Substitutions in a minibinder against a Ruminococcus dockerin

The target was a dockerin type I domain-containing protein from Ruminococcus.

Target sequence: MLGDVNNDGNINAVDASSVLAYYAMISTNKDGDFDENQKAAADVDHDGKINAVDASNILSYYAYVSTTKEEVVPMEQFMKKTA

Starting binder sequence: SESIAALVDKLRAGMNKFIKIIFETIEMPPDPEERKEVKKQVKAKKKIIHKHLDKGKTQKDPKVKKRVKKGVKQIQDEVDKVDKVVMALKKEAS

Predicted structure:
Amino acid sequence: MLGDVNNDGNINAVDASSVLAYYAMISTNKDGDFDENQKAAADVDHDGKINAVDASNILSYYAYVSTTKEEVVPMEQFMKKTA
Amino acid sequence: SESIAALVDKLRAGMNKFIKIIFETIEMPPDPEERKEVKKQVKAKKKIIHKHLDKGKTQKDPKVKKRVKKGVKQIQDEVDKVDKVVMALKKEAS
Repeated sequence: MLGDVNNDGNINAVDASSVLAYYAMISTNKDGDFDENQKAAADVDHDGKINAVDASNILSYYAYVSTTKEEVVPMEQFMKKTA
Repeated sequence: SESIAALVDKLRAGMNKFIKIIFETIEMPPDPEERKEVKKQVKAKKKIIHKHLDKGKTQKDPKVKKRVKKGVKQIQDEVDKVDKVVMALKKEAS
């Protein structure tokens, strides 16, 4: 599921922090620990890169999820509205 | 118990701390063009975050209050975790 980097069925601050930690690792020439499914879930803007923008997009989705009274749209749909 | 407005302000404070750490990690890549472009995009997402938090302050629904309260605890925990990782990587790179 897009944005569900830890595969727990939720998209929340844990996913945002995981992506940011991964980005910090690869930015300092370390091998990040994401598998192919995690990489696919983390690239929420579909630009082929996993960076701090992806972490910020997950954080913005979590702000939306946490504060909306309406039925929550999936991450894919949220990204289309904010692209 | 705390009002939803007070809880949203706590969530905002936690998200601002997370965003500060994001900006600190943006400085790590060696390519200045990458740093500039990522910084620009994150600034735009910061505005979106605050827009949703502002909407949350006007909510009266108990389900929203519960989600905001959960969000406050979670963001505080994750800020602490990711700050430690980022600080360790900065120290190693220096």

All structures and binding changes here came from a model's prediction and assessment of each variant's interface, and none was measured.

The first step applied V42L+I48S+L89Y to the starting binder, the initial parent. V42 had rested on target A52, V53 and S56, I48 had grazed target S60 and T82, and L89 had covered target A24, M25 and K30. Computed binding went down sharply, and no reliable complex emerged. Crowding at position 42 or 89 was a possible cause.

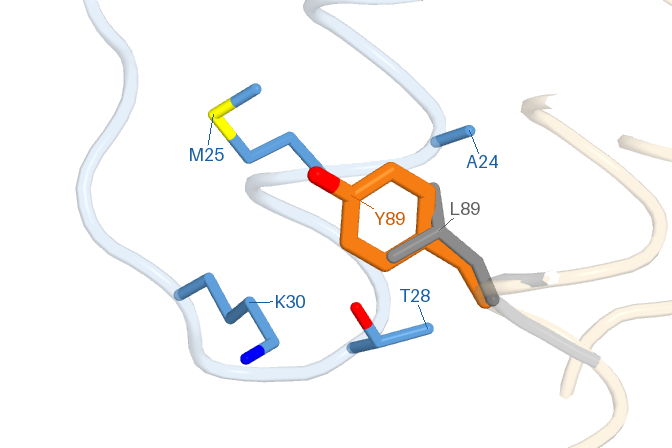
Binder L89Y beside target A24, M25, T28 and K30, with the old side chain gray, the new one orange and target residues blue. In every panel, a dashed line is a polar contact in that particular model; a bond that most other predictions lack is treated as absent in the text.

Next came V42M+L53N+K70L. Besides V42, this replaced two marginal residues, L53 near target A63 and T67, and K70 near target Y62. The variant was a far poorer predicted binder and could not be placed with confidence. Both failed variants had enlarged V42, suggesting limited room there, although neither isolated that change.

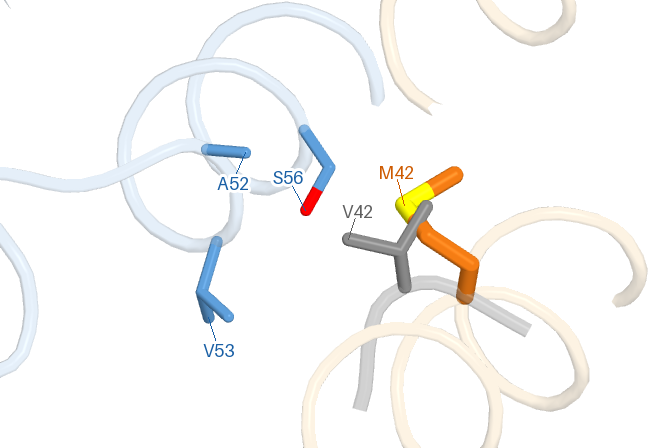
Binder V42M with target A52, V53 and S56.

F18S+R67K+E92D altered three kinds of interaction. F18 had lain against target A16, S17, L20 and L59; R67 had touched target S66 and hydrogen-bonded to the backbone of V65 and T68; and E92 had formed a salt bridge with target K30. The step was predicted to be very harmful. D92 kept the bridge, but K67 lost the bond to target V65, and S18 only brushed target L20 and L59. Removing the aromatic ring probably left nonpolar surface uncovered, while lysine lacked arginine's broad array of hydrogen-bond donors.

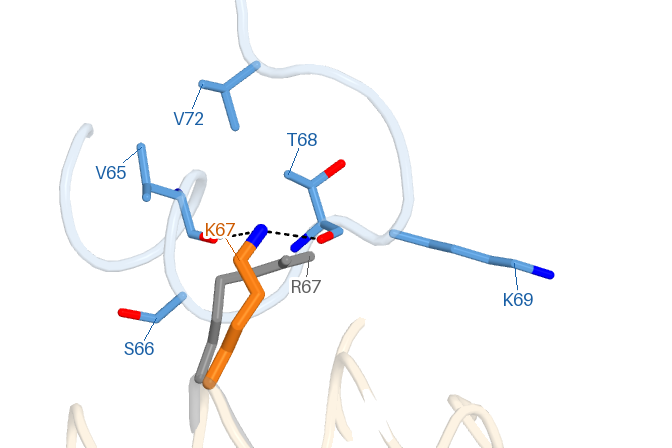
Binder R67K with target V65, S66, T68 and K69.

Q41K+E78M replaced Q41, which had leaned on target V53, and E78, which had touched target A13 and V14 and hydrogen-bonded to S17. The variant was predicted to bind much worse, and its position on the target was uncertain. Methionine, a poor substitute for a carboxylate as the partner of a serine hydroxyl, may have contributed.

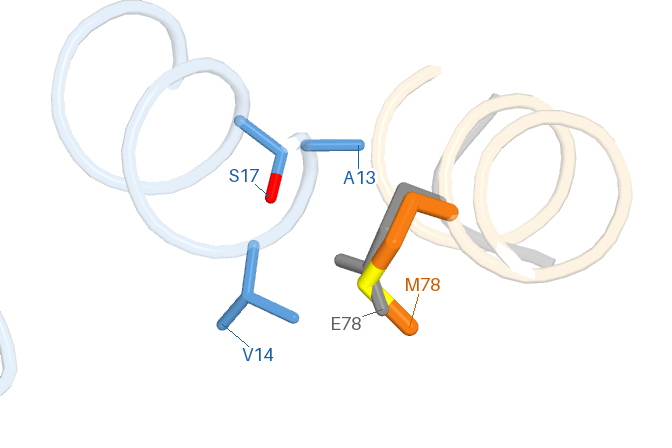
Binder E78M with target A13, V14 and S17.

V64E+R67Q+E92K changed charges along the binder's third helix, where V64 had met target T67 and K69, R67 had held the target backbone, and E92 had paired with target K30. Computed binding went far down, leaving no dependable structure. Placing lysine opposite target K30 could have turned attraction into repulsion, and glutamine may have been too short to reproduce arginine's bonds.

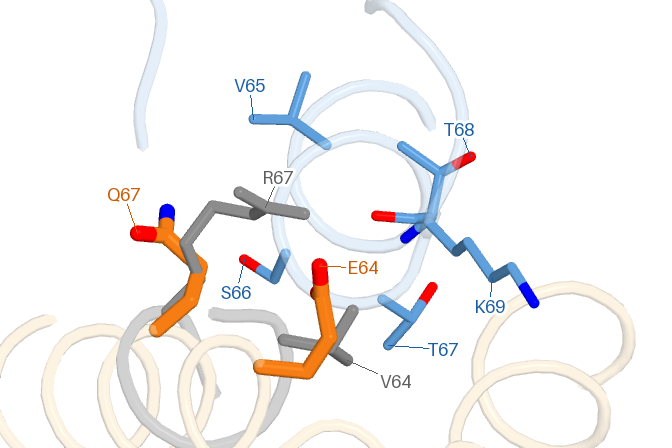
Binder R67Q and V64E, laid onto the parent's pose, with target V65, S66, T67, T68 and K69.

In V64M+V85I+E92I, the old residues had contacted target T67 and K69 (V64), A21 (V85) and K30 (E92). The result was a much poorer predicted binder. M64 retained only target T67, I85 stayed on target A21, and I92 touched target K30 without a salt bridge. The missing charge pair was a plausible cost, though the earlier D92 variant had fared badly even with the bridge intact.

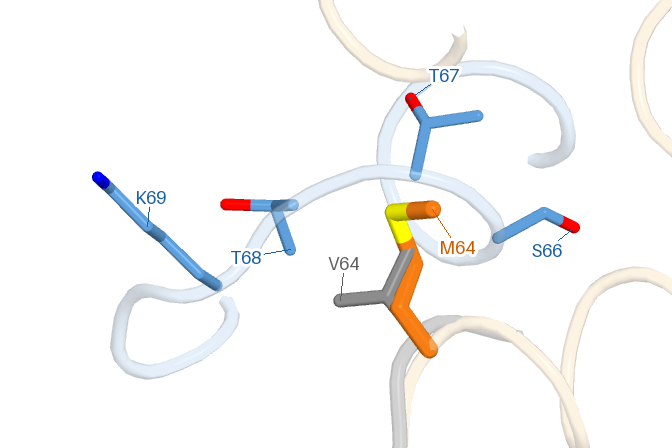
Binder V64M with target S66, T67, T68 and K69.

The following step was K45R+I49A+V85M. K45 had run along target S56 and N57, hydrogen-bonding to the latter; I49 had sat on target L59 and S60, and V85 on target A21. The combination was predicted to be strongly harmful. R45 and M85 preserved the old contacts, and R45 added a backbone hydrogen bond with target S60, but A49 scarcely reached the target. Elsewhere, hydrogen bonds to target Y23 and A13 disappeared. These losses and the thinner packing at position 49 probably outweighed the gains.

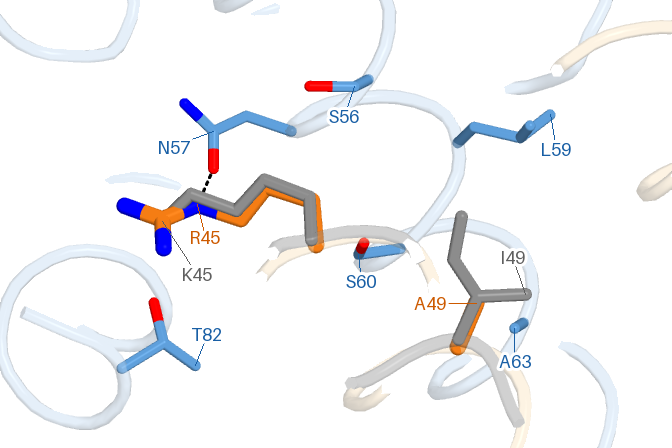
Binder K45R and I49A with target S56, N57, L59 and S60.

I22F+L53E replaced I22, which had lain against target L20 and S56, and L53, at the fringe of target A63 and T67. This variant was predicted to bind far worse and gave no trustworthy complex. A rigid ring may not have fitted at position 22, or the new charge may have disturbed the binder's second helix.

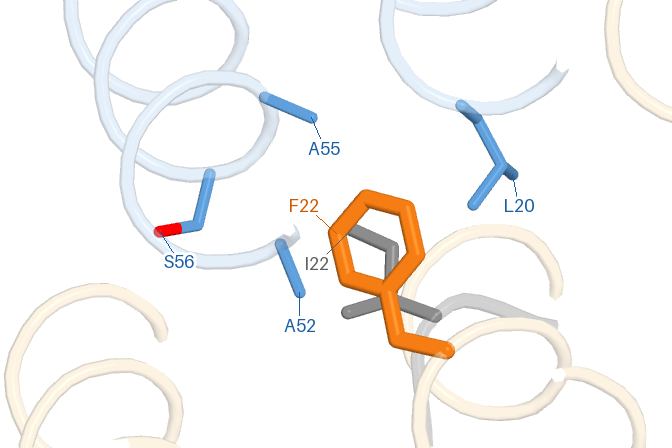
Binder I22F with target L20, A52, A55 and S56.

V68A+E78K shortened V68, which had skimmed target S66 and T67, and reversed the charge of E78, the partner of target S17. Computed binding went down steeply, with no well-defined placement. Since V68 had offered little direct contact, losing the glutamate seemed the likelier cause, in keeping with the E78M variant.

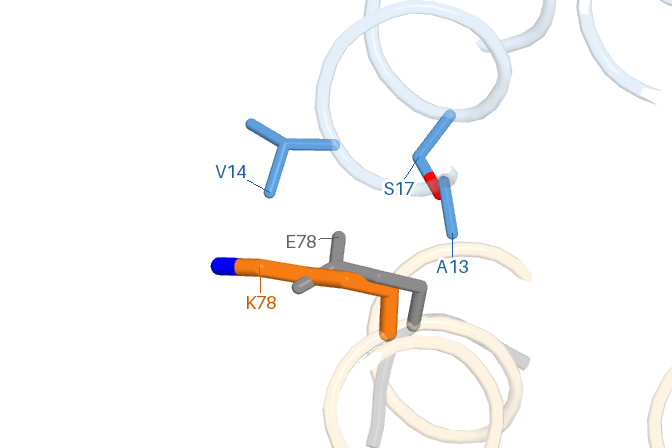
Binder E78K with target A13, V14 and S17.

P29V+Q74N changed a loop proline that had touched target Y23 and S27, and a glutamine that had lain on target N12 and A13, hydrogen-bonding to the A13 backbone and to Y62. The variant was a better predicted binder and became the parent. V29 kept target Y23, while N74 kept the backbone bond and rested against target N12 and Y62. Binder A93 gained target T28, but several other contacts lapsed. The shorter amide may have fitted more comfortably, though the contacts did not clearly explain the gain or assign it to either substitution.

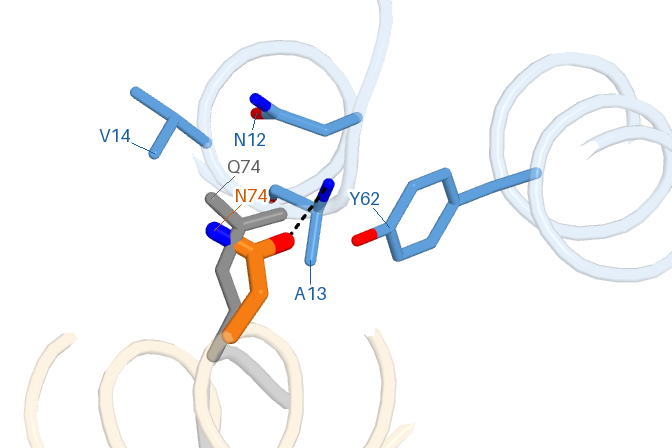
Binder Q74N with target N12, A13, V14 and Y62.

On this parent, K45Y+I49F put aromatic rings where K45 had engaged target S56 and N57, and I49 target L59 and S60. The pair was predicted to be very harmful. Y45 met target V53 instead, giving up the bond to N57. F49 touched target S60 and made a backbone hydrogen bond with it, but lost target L59, as did binder M15. The rings apparently fitted this stretch of target helix poorly.

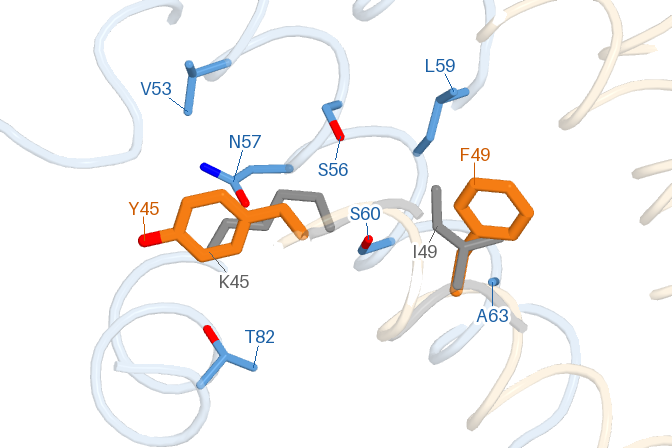
Binder K45Y and I49F with target V53, S56, N57, L59 and S60.

Q59L+N74W exchanged Q59, a loop residue just within reach of target T67 and K69, and N74, which had sat against target N12 and Y62. Computed binding went down by a wide margin. L59 settled on target K69 and W74 on target N12 and V14, but position 74 lost both target Y62 and its bond to the A13 backbone. Added nonpolar surface seemed not to compensate for the amide.

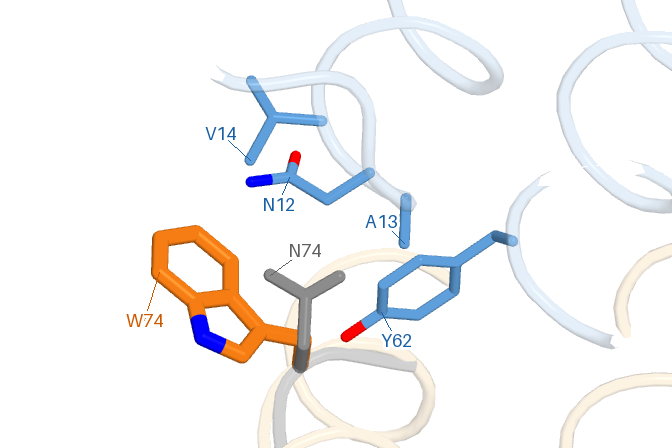
Binder N74W with target N12, A13, V14 and Y62.

Then came M15W+F18S+N74K. M15 had covered target L59, Y62 and A63, F18 had covered target A16, S17 and L59, and N74 had bonded to the backbone of target A13. The variant was predicted to bind much worse, and no credible arrangement was found. Enlarging one central hydrophobic residue while shrinking its neighbour probably spoiled the fit around target L59, and lysine may have added to the damage.

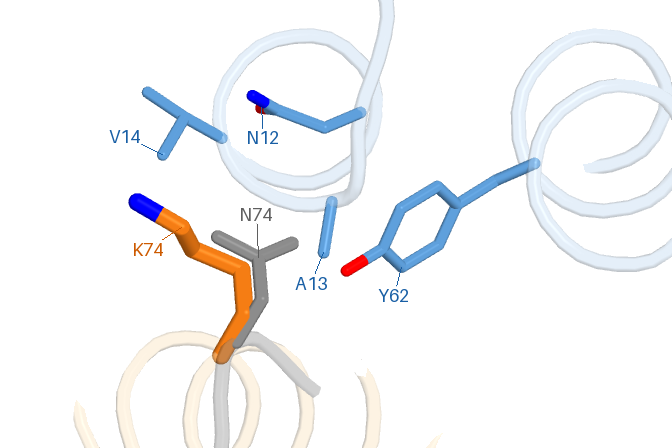
Binder N74K with target N12, A13, V14 and Y62.

V29N+K45H replaced the valine on target Y23 and the lysine on target S56 and N57. It gave a poorer predicted binder. Yet N29 hydrogen-bonded to target Y23 and S27, H45 to target S56 and N57, and N74 to target Y62. Binder V42, meanwhile, lost target A52 and V53. That packing may have been worth more than the added hydrogen bonds, which must compete with water.

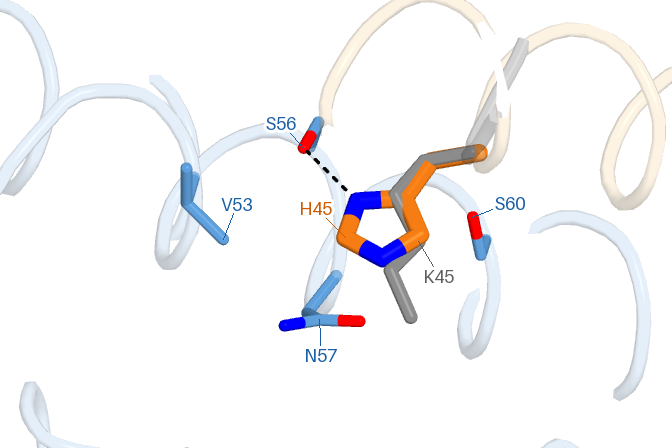
Binder K45H with target V53, S56, N57 and S60.

In I21W+V64E, I21 had only grazed target L20, whereas V64 had rested on target T67 and K69. Computed binding went far down. W21 reached target S17 and L20, but binder V82 lost target L20 and binder L89 lost target A24. E64 kept only target K69, and R67 exchanged its backbone partner, target V65, for target E70. The tryptophan may have displaced neighbouring packing while the glutamate unsettled the arginine.

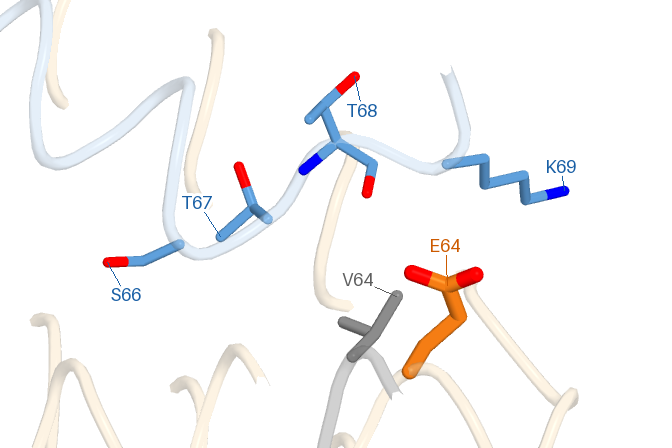
Binder V64E with target S66, T67, T68 and K69.

I22M+M28L+G71A revisited I22, on target L20 and S56, along with two residues in faint contact, M28 near target A24, S27 and T28, and G71 near target Y62 and S66. The step was predicted to be helpful, and all three substitutions joined the parent. M22 kept the old contacts and added target A55 and L59, L28 met target T28, and A71 met target Y62. Binder F18 also regained target L20. Flexible methionine may have filled space that rigid phenylalanine could not use, and alanine supplied a methyl group while favoring helix formation more than glycine does. Their separate contributions remained unresolved.

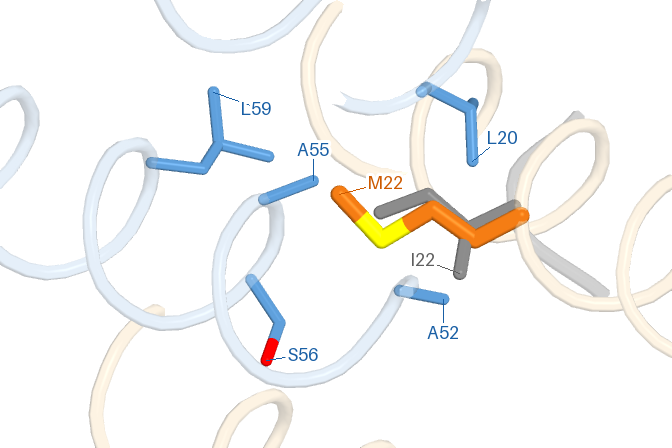
Binder I22M with target L20, A52, A55, S56 and L59.

A71K+E78L removed the new alanine on target Y62 and the glutamate on target A13, V14 and S17. The variant was a far poorer predicted binder, with no reliable placement. Lysine may have been too large beside target Y62, and leucine could not hydrogen-bond to target S17. All three variants lacking E78 had failed this way, although each carried another substitution.

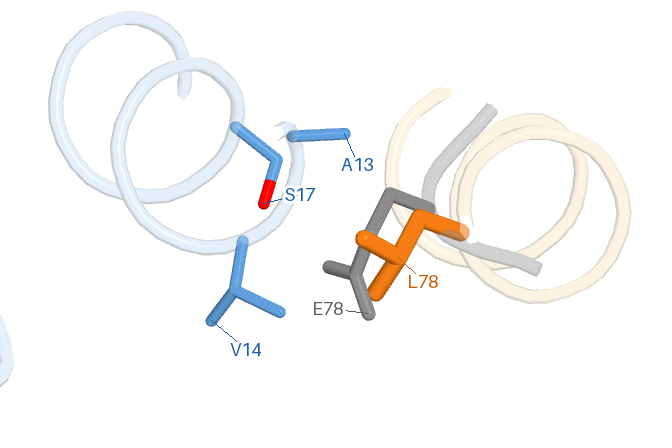
Binder E78L with target A13, V14 and S17.

L11M+T25G+L89M altered L11, which had brushed target S66, T25, which had lain on target L20, Y23 and A24, and L89, on target A24, M25 and K30. This variant was predicted to bind worse. M11 closed on target S66 and M89 traded target K30 for T28, but G25 made no lasting contact. The gap left by threonine, perhaps with a loosened helix, likely outweighed the packing gained elsewhere.

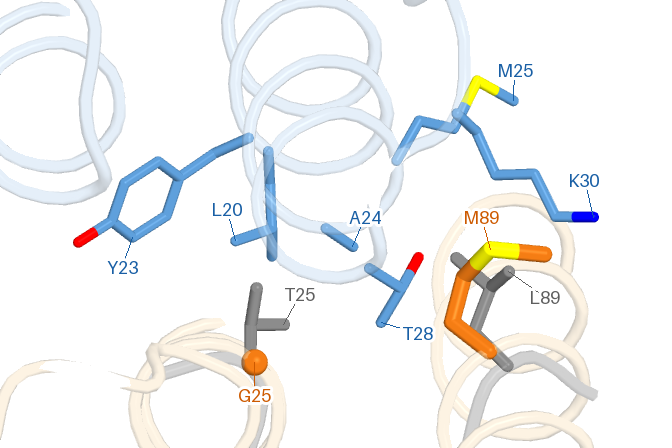
Binder L89M and T25G with target L20, Y23, A24, M25, T28 and K30.

The best design carried I22M+M28L+P29V+G71A+Q74N. It was predicted to bind far better than the starting binder, with a confidently modelled interface.

Final binder sequence: SESIAALVDKLRAGMNKFIKIMFETIELVPDPEERKEVKKQVKAKKKIIHKHLDKGKTQKDPKVKKRVKKAVKNIQDEVDKVDKVVMALKKEAS

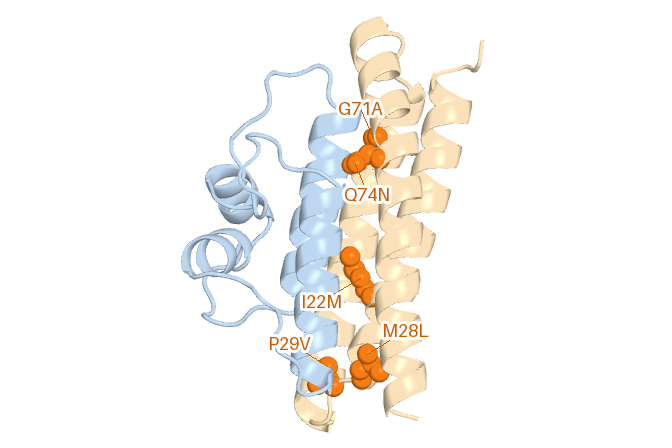
The whole final complex, with the target pale blue, the binder pale orange and side chains that differ from the start as orange spheres.

Overall, the predictions favored closely fitted nonpolar side chains over the target helices bearing L20 and L59. Binder M15, F18 and a flexible M22 formed the centre, flanked by T25, a compact V42 and an aliphatic I49, with L28, V29 and L89 toward one edge and a small A71 against target Y62. Around this packing, the favored design kept specific polar partners: K45 for target N57, R67 for the backbone of target V65 and T68, a short amide at 74 for target A13 and Y62, E78 for target S17, and E92 for target K30.

The predictions disfavored variants that shrank binder F18, T25 or I49, enlarged V42, replaced V64 or the glutamates at 78 and 92, put aromatic rings at 15, 21, 22, 45, 49, 74 or 89, or placed lysine at 71 or 74. Because every step combined substitutions, these preferences remained inferences. Computed binding went up with modest adjustments of shape that preserved the polar anchors, and extra contacts alone were no guarantee of a gain.